Antibody Fv designs against a YlbF family regulator

The starting design is an antibody Fv modelled on a mostly helical surface of a YlbF family regulator from Oscillospiraceae.

Target: MSDYIDILLTALEDELFPSLGKDYFLSLQQANDALTALSATLTDQQRALLDSYEDASAAAGSAYQDAYARRAFLLAREVYR

Starting design: VH: QVQLVQSGAEVKKPGASVKVSCKASGYTLTNYALSWVRQAPGQGLEWMGWINPRRGTTNYAQKLQGRVTMTTDTSTSTAYMELRSLRSDDTAVYYCARSQRFSFFLTILWGRGTLVTVSS VL: DIQMTQSPSSVSASVGDRVTITCRASQGIYDFLAWYQQKPGKAPKLLIYAAFLLQSGVPSRFSGSGSGTDFTLTISSLQPEDFATYYCQQIYSRPWTFGGGTKVEIK

This is the structural model for those sequences.
Amino acid sequence: MSDYIDILLTALEDELFPSLGKDYFLSLQQANDALTALSATLTDQQRALLDSYEDASAAAGSAYQDAYARRAFLLAREVYR
Amino acid sequence: QVQLVQSGAEVKKPGASVKVSCKASGYTLTNYALSWVRQAPGQGLEWMGWINPRRGTTNYAQKLQGRVTMTTDTSTSTAYMELRSLRSDDTAVYYCARSQRFSFFLTILWGRGTLVTVSS
Amino acid sequence: DIQMTQSPSSVSASVGDRVTITCRASQGIYDFLAWYQQKPGKAPKLLIYAAFLLQSGVPSRFSGSGSGTDFTLTISSLQPEDFATYYCQQIYSRPWTFGGGTKVEIK
Repeated sequence: MSDYIDILLTALEDELFPSLGKDYFLSLQQANDALTALSATLTDQQRALLDSYEDASAAAGSAYQDAYARRAFLLAREVYR
Repeated sequence: QVQLVQSGAEVKKPGASVKVSCKASGYTLTNYALSWVRQAPGQGLEWMGWINPRRGTTNYAQKLQGRVTMTTDTSTSTAYMELRSLRSDDTAVYYCARSQRFSFFLTILWGRGTLVTVSS
Repeated sequence: DIQMTQSPSSVSASVGDRVTITCRASQGIYDFLAWYQQKPGKAPKLLIYAAFLLQSGVPSRFSGSGSGTDFTLTISSLQPEDFATYYCQQIYSRPWTFGGGTKVEIK
């Protein structure tokens, strides 16, 4: 059962993407280029390890982002009562 | 290694339903959003909707509201798109496509497509 | 929904030509535009994101420009492997709509 904060966070995704600035996209490009370059130097076994690292890192990042966003909503609620 | 494996071609009659599967291989399904995009023969790309498997939330193109359902099964690492009340103009290749990390709106990993033919 | 109008619908060109494809959004989308290339029987391939950023592995002869409502994809010197259909997509607001496509054909 989702609480109201989960509903608000889902709606926030619609607003988040348009709010991203140029520095975000340039950083994303730098990361993607570096990853592509690294991947091209790897053996199949090393590439599998990198894929595993990226997968675990994505899960951790998503969990952190959700926790951070929920905390920010709760803080804003206190500040703007 | 990291890929999306889609179910095979289907032939359906008008009024029927179709459920296309998209299996995530080599990565964790719930870490990324999935979009479904279709393309009628000789026509352009049409965004159908997407699903955030982590939250189970969906967003569908307005013209398909009420006829489309997108789901995931995390135990089989498989996403599904079901289209109901099929018409001949639903004949198309149906693609599933995965977002990039931290950029749910950028789609870089695509399945091969599934041809669905609706004929009477 | 944001409508994406792409022009021309097709262009006939020779190897070495400069090809320009335009895309117009029905409202401002800042830089939230992507360009895709699709060859027959294949899934689309991302070329450019954020209007002008080149995806990894895409040749530098491809470039994107524009902001707001008017966007351009340019191929500076057309190569044989560039004969394909090109699509823009706005990634500003769901539904993330595509343009109608531009087919680049051998003259």

Binder residues are marked HC (heavy chain) or LC (light chain), and unmarked residues are the target's. Numbering is sequential along each chain. Structures and effects on binding are all computed, not measured, and reflect how a structure predictor judges the interface.

CDR-H1 lies against D55, A58 and A59, while HC R54 and HC R55 in CDR-H2 meet an acidic patch around D66. CDR-H3 reaches F17, Y24 and F25. The LC covers F17, P18, loop residue L20 and the helix from F25 to T36.

1. Predicted affinity after replacing LC Y with R at position 30, in CDR-L1, stands above that of the starting design. The tyrosine has no steady contact, whereas the arginine hydrogen-bonds to the backbone of P18 and L20. A long donor probably suits the carbonyls exposed where this helix ends. The replacement is kept.

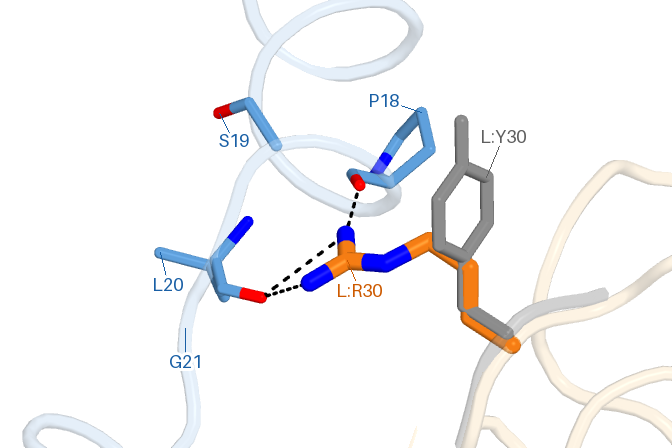
LC Y to R at position 30 near P18 and L20, with the old side chain gray, the new one orange and target residues blue. Here and below, any dashes link polar atoms that lie close in one sampled model; the discussion ignores those that don't recur across predictions.

2. The binder is altered by HC T to S at position 28 (CDR-H1) and HC F to L at position 102 (CDR-H3). Its modelled grip stays about as it was. HC S28 loses a side-chain hydrogen bond to D55, and HC L102 adds packing against L28. Their backbone bonds to D55 and Y24 survive, which may explain the tolerance. Neither is kept.

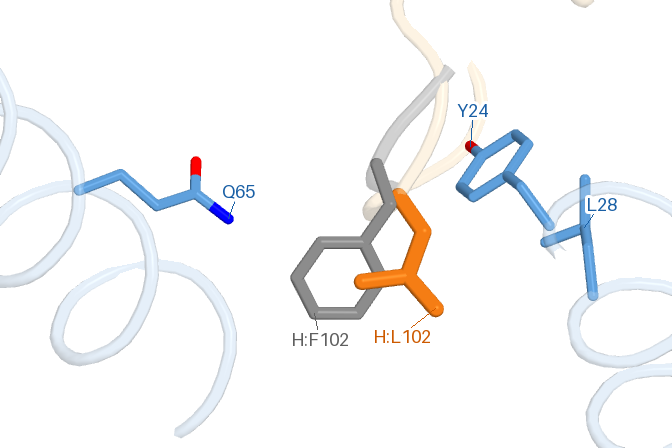
HC F to L at position 102, with Y24, L28 and Q65.

3. Summary for HC F to G at position 105 (CDR-H3), LC F to Y at position 32 (CDR-L1) and LC A to Y at position 50 (CDR-L2): a predicted improvement. The glycine gives up packing against F17, L20 and F25. LC Y32 retains most of its ring contacts and adds bonds to the backbone of F17, P18 and L20. LC Y50 rests on K22 and F25 and bonds to the K22 backbone. Tyrosine seems suited to greasy side chains bordered by exposed backbone, though no replacement is tested alone. All three are kept.

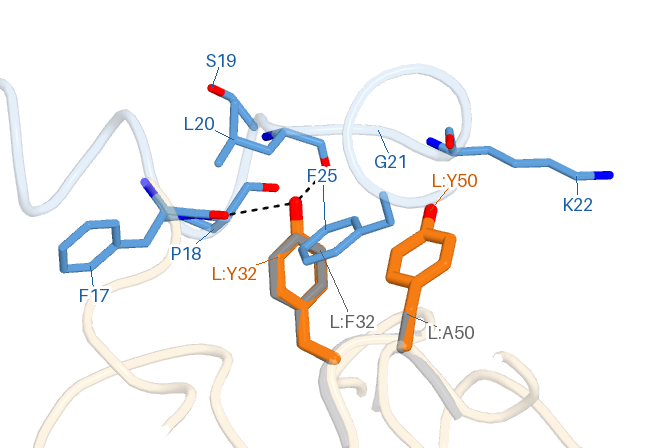
LC F to Y at position 32 and LC A to Y at position 50, with F17 through K22 and F25.

4. Between the best design so far and the variant with HC R to K at position 54, neither is the better predicted binder. Lysine preserves the salt bridge to D66 and still reaches S62, so the two cations appear interchangeable. Arginine stays.

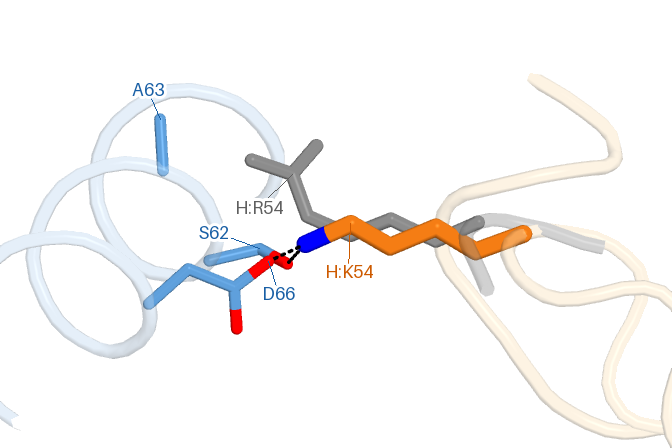
HC R to K at position 54, with S62 and D66.

5. Predicted affinity after HC R to Y at position 54 and, in CDR-H3, HC Q to E at position 100 and HC F to L at position 104 is about level with the best design so far. HC Y54 trades the D66 salt bridge for packing, HC E100 adds a bond to Y24, and HC L104 holds F17 but leaves E13. Gains and losses may cancel. None is kept.

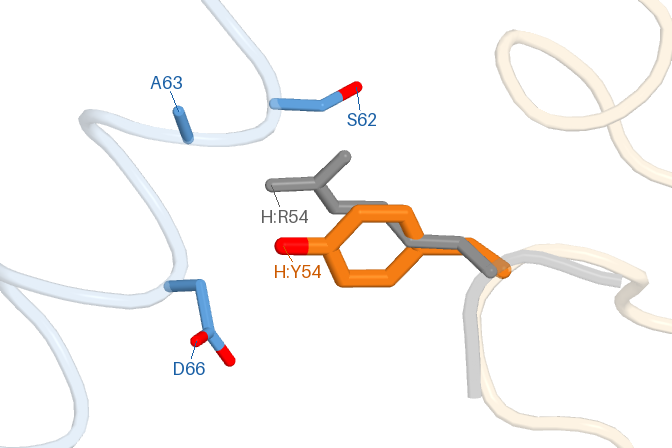
HC R to Y at position 54, with S62 and D66.

6. The binder takes HC Y to H at position 27 (CDR-H1) and HC F to P at position 104. Its modelled grip tightens. HC position 27 only grazes D55 either way. Proline keeps the F17 contact without E13 and might stiffen CDR-H3, while HC N31 shifts its bonding from D55 to S62. The contacts do not settle the cause. Both replacements are kept.

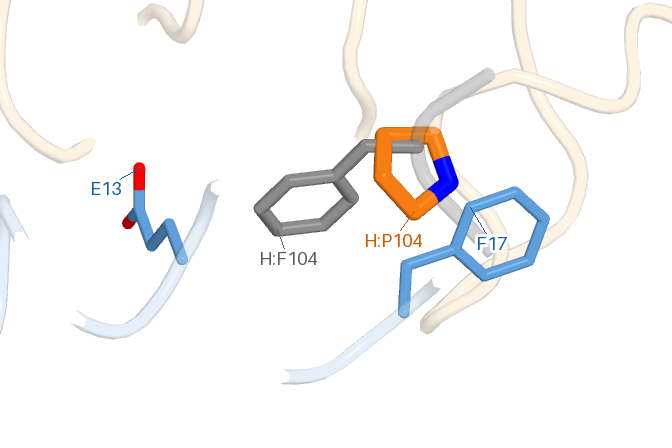
HC F to P at position 104, with E13 and F17.

7. Summary for HC R to Y at position 54 and HC F to N at position 102: a computed improvement. The tyrosine lies against S62 and D66, without the salt bridge. The asparagine turns packing against Q65 into a hydrogen bond, and HC R101 gains bonds to S62 and Q65. Since HC Y54 also appears in neutral round 5, this polar network is a plausible but unproven cause. Both are kept.

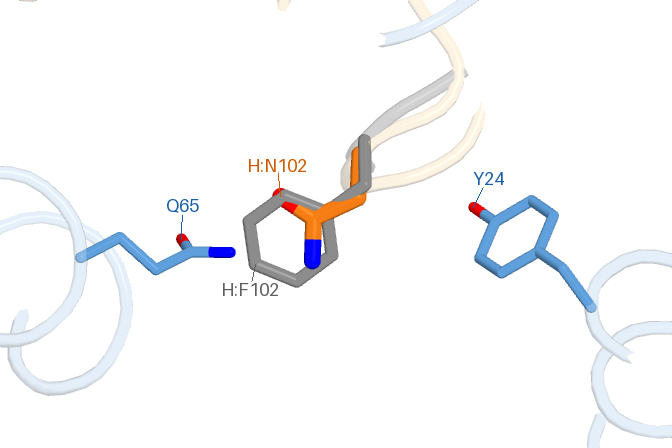
HC F to N at position 102, with Y24 and Q65.

8. This round combines HC N to V at position 31 (CDR-H1), HC N to H at position 52 (CDR-H2) and HC G to R at position 105. Of the two designs, the best so far is much the better predicted binder, and it stays. Valine cannot make the asparagine's bond to S62, while histidine maintains the one to E13. Arginine brings bulk and charge against F17, which may be costly in so nonpolar a spot.

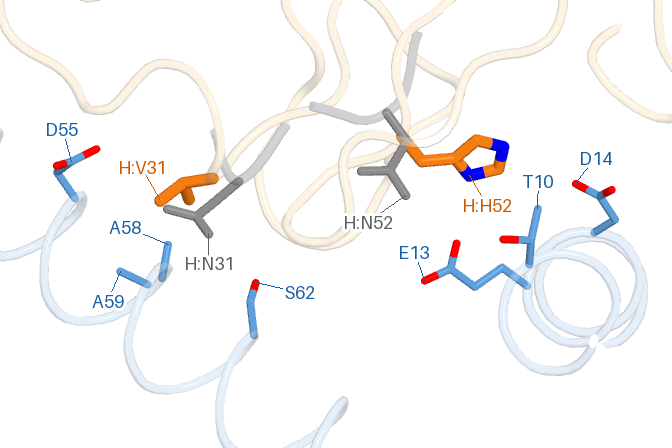
HC N to V at position 31 and HC N to H at position 52, with E13, A58, A59 and S62.

9. Predicted affinity after HC G to K at position 105 and LC Y to L at position 92 (CDR-L3) falls far below that of the best design so far. Leucine still meets P18. Lysine only brushes L28 and E54, and HC R101 loses bonds to A58 and S62, suggesting a disturbed CDR-H3. Both are dropped.

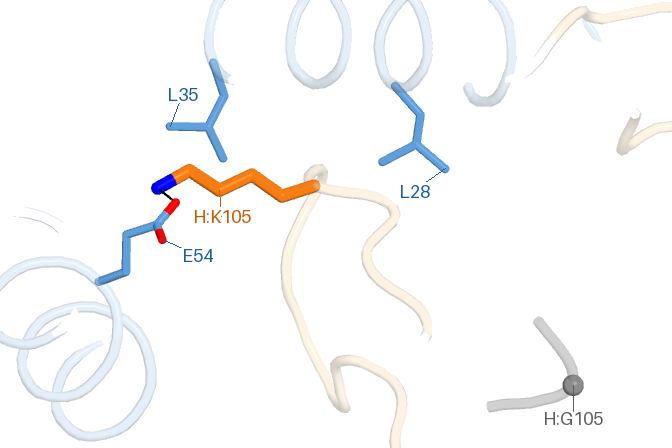
HC G to K at position 105, with L28, L35 and E54, the old binder overlaid on the new pose.

10. The binder is altered by HC G to Q at position 105, LC Y to H at position 32 and LC L to F at position 53 (CDR-L2). Its modelled grip loosens. Glutamine engages F17, and phenylalanine spreads onto K22 and L26. Histidine keeps the bonds to the target backbone but loses packing against F17, P18 and F25, a loss that may outweigh those gains. None is kept.

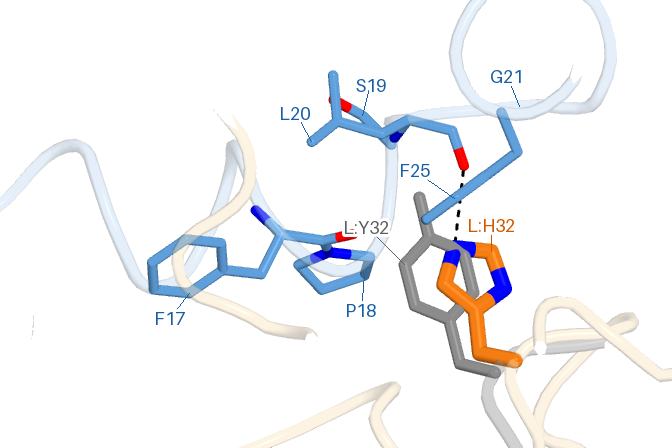
LC Y to H at position 32, with F17, P18, L20 and F25.

11. Summary for LC Y to R at position 50: a large predicted setback. Arginine still touches F25 but loses both the packing against K22 and the bond to its backbone. Its charge may also be unwelcome beside that lysine. This lone replacement points directly to the value of LC Y50, which stays.

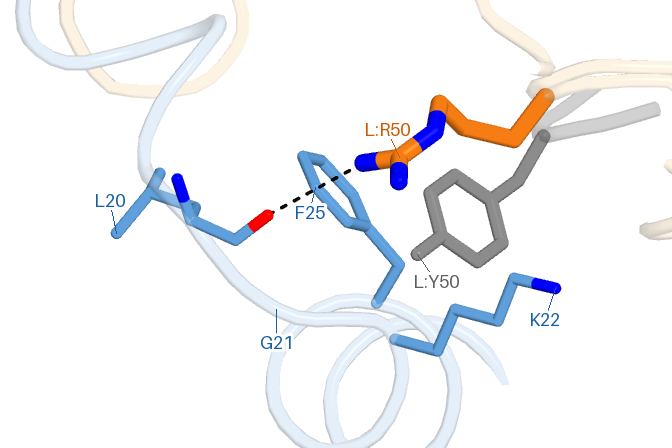
LC Y to R at position 50, with K22 and F25.

12. The variant carries HC R to S at position 101 (CDR-H3), LC R to E at position 30 and LC Y to L at framework position 49. Of the two designs, the best so far is expected to bind far better, and it stays. Serine appears too short for A58, S62 and Q65. Glutamate cannot donate hydrogen bonds to the P18 and L20 carbonyls, and leucine loses Q29. Any of these could contribute.

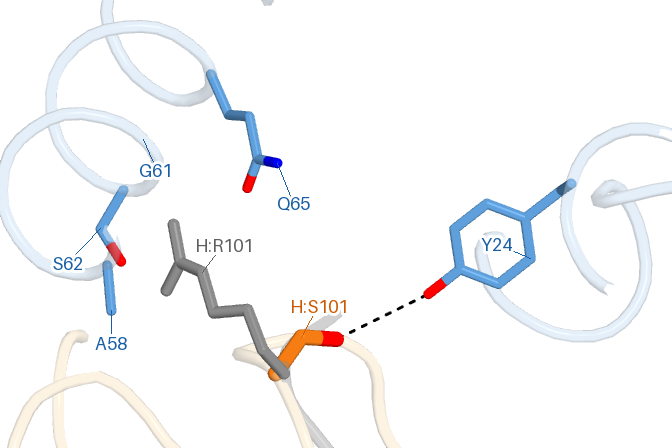
HC R to S at position 101, with Y24, A58, S62 and Q65.

13. Computed affinity after LC R to T at position 30 and LC Y to D at position 32 stands far below that of the best design so far. Aspartate bonds to S19, which threonine just grazes, but both positions lose their former contacts across F17, P18, L20 and F25. Short polar side chains apparently cannot span this patch. Both are dropped.

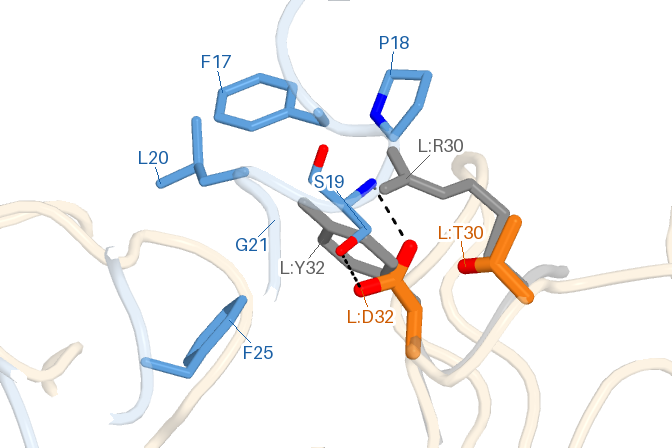
LC R to T at position 30 and LC Y to D at position 32, with F17 through G21 and F25.

14. The binder takes HC N to F at position 102, LC Y to Q at position 50 and LC L to F at position 54 (CDR-L2). Its predicted grip weakens. HC F102 gives up the Q65 hydrogen bond and LC Q50 loses K22. These are likelier causes than LC F54, whose backbone still bonds to Q29. None is kept.

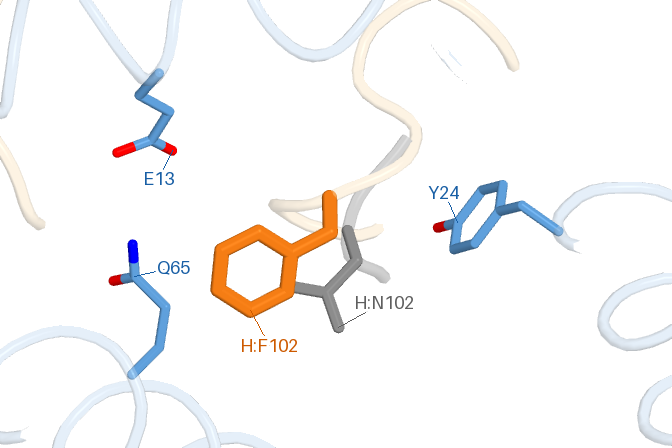
HC N to F at position 102, with E13, Y24 and Q65.

15. Summary for HC Y to D at position 32 (CDR-H1) and HC G to T at position 105: a large computed setback. Aspartate abandons A58 and brings negative charge toward an acidic helix. Threonine meets F17 but may crowd its own loop, as HC S103 loses F17 and HC R101 loses bonds to A58 and Q65. Both are dropped.

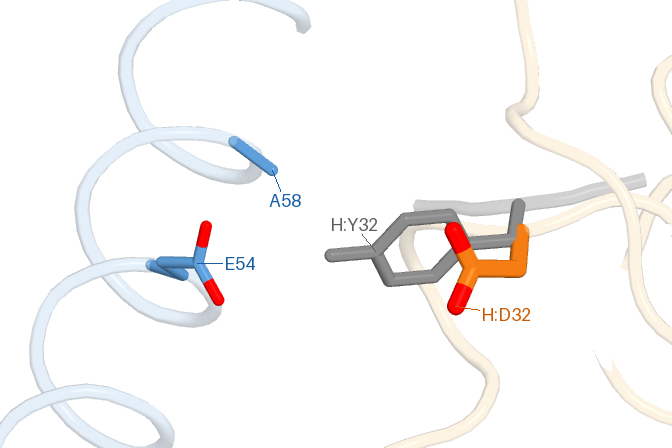
HC Y to D at position 32, with E54 and A58.

16. This round makes HC N to Q at position 31, HC L to K at position 106 (CDR-H3) and LC Y to L at position 49. Between this variant and the best design so far, the latter is by far the better predicted binder, and it stays. Glutamine holds A59 but loses A58 and S62. Lysine loses the light touch on F17 and L28, and LC L49 leaves F25 and Q29. The pose shifts and HC T28 parts from D55, so the cause is hard to localize.

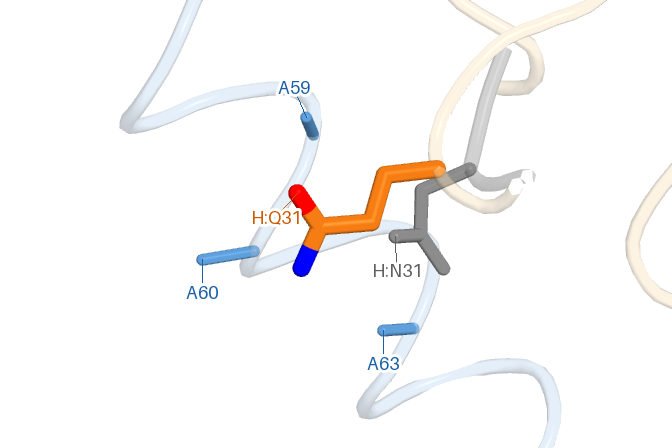
HC N to Q at position 31, with A59, A60 and A63, the old binder overlaid on the new pose.

17. Predicted affinity after HC P to L at position 104 and LC Y to A at position 50 lies far below that of the best design so far. Leucine still meets F17, while alanine keeps F25 but loses K22. This echoes round 11, although a more flexible CDR-H3 may contribute. Neither is kept.

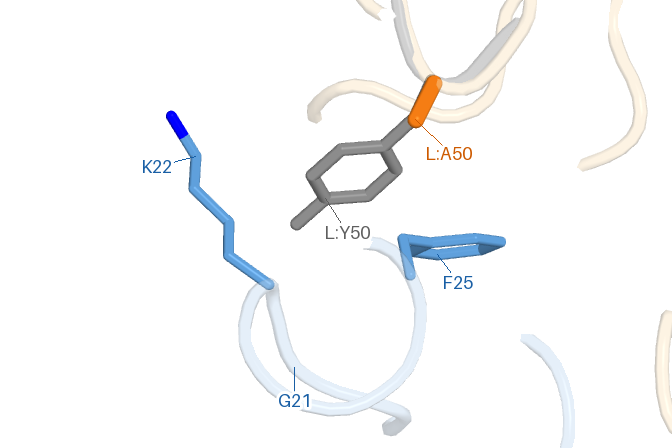
LC Y to A at position 50, with G21, K22 and F25.

The best design overall comes from round 7 and is predicted to bind far better than the start, with a confidently modelled interface. It carries HC H27, Y54, N102, P104 and G105, and LC R30, Y32 and Y50.

Final design: VH: QVQLVQSGAEVKKPGASVKVSCKASGHTLTNYALSWVRQAPGQGLEWMGWINPYRGTTNYAQKLQGRVTMTTDTSTSTAYMELRSLRSDDTAVYYCARSQRNSPGLTILWGRGTLVTVSS VL: DIQMTQSPSSVSASVGDRVTITCRASQGIRDYLAWYQQKPGKAPKLLIYYAFLLQSGVPSRFSGSGSGTDFTLTISSLQPEDFATYYCQQIYSRPWTFGGGTKVEIK

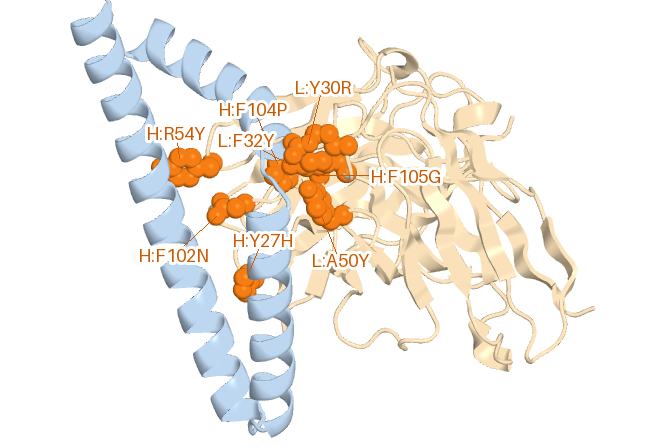
The final complex, with the target pale blue, the binder pale orange and side chains that differ from the start as orange spheres.

Along the target's F17 to F25 stretch, the predictions favor side chains that donate hydrogen bonds to exposed backbone: arginine at LC position 30, and tyrosines at LC positions 32 and 50, whose rings also cover the nonpolar surface. LC R30 and LC Y50 have the support of single replacements. Around A58, S62 and Q65, combined replacements favor the polar set of HC N31, HC R101 and HC N102. Beside F17, they favor a compact loop with HC P104 and HC G105. HC position 54 appears tolerant of arginine, lysine or tyrosine.

The predictions disfavor giving up either of those LC tyrosines or placing acids at LC position 30 or at position 32 of either chain. Every variant that restores a side chain at HC position 105 also fares worse, though always alongside other replacements.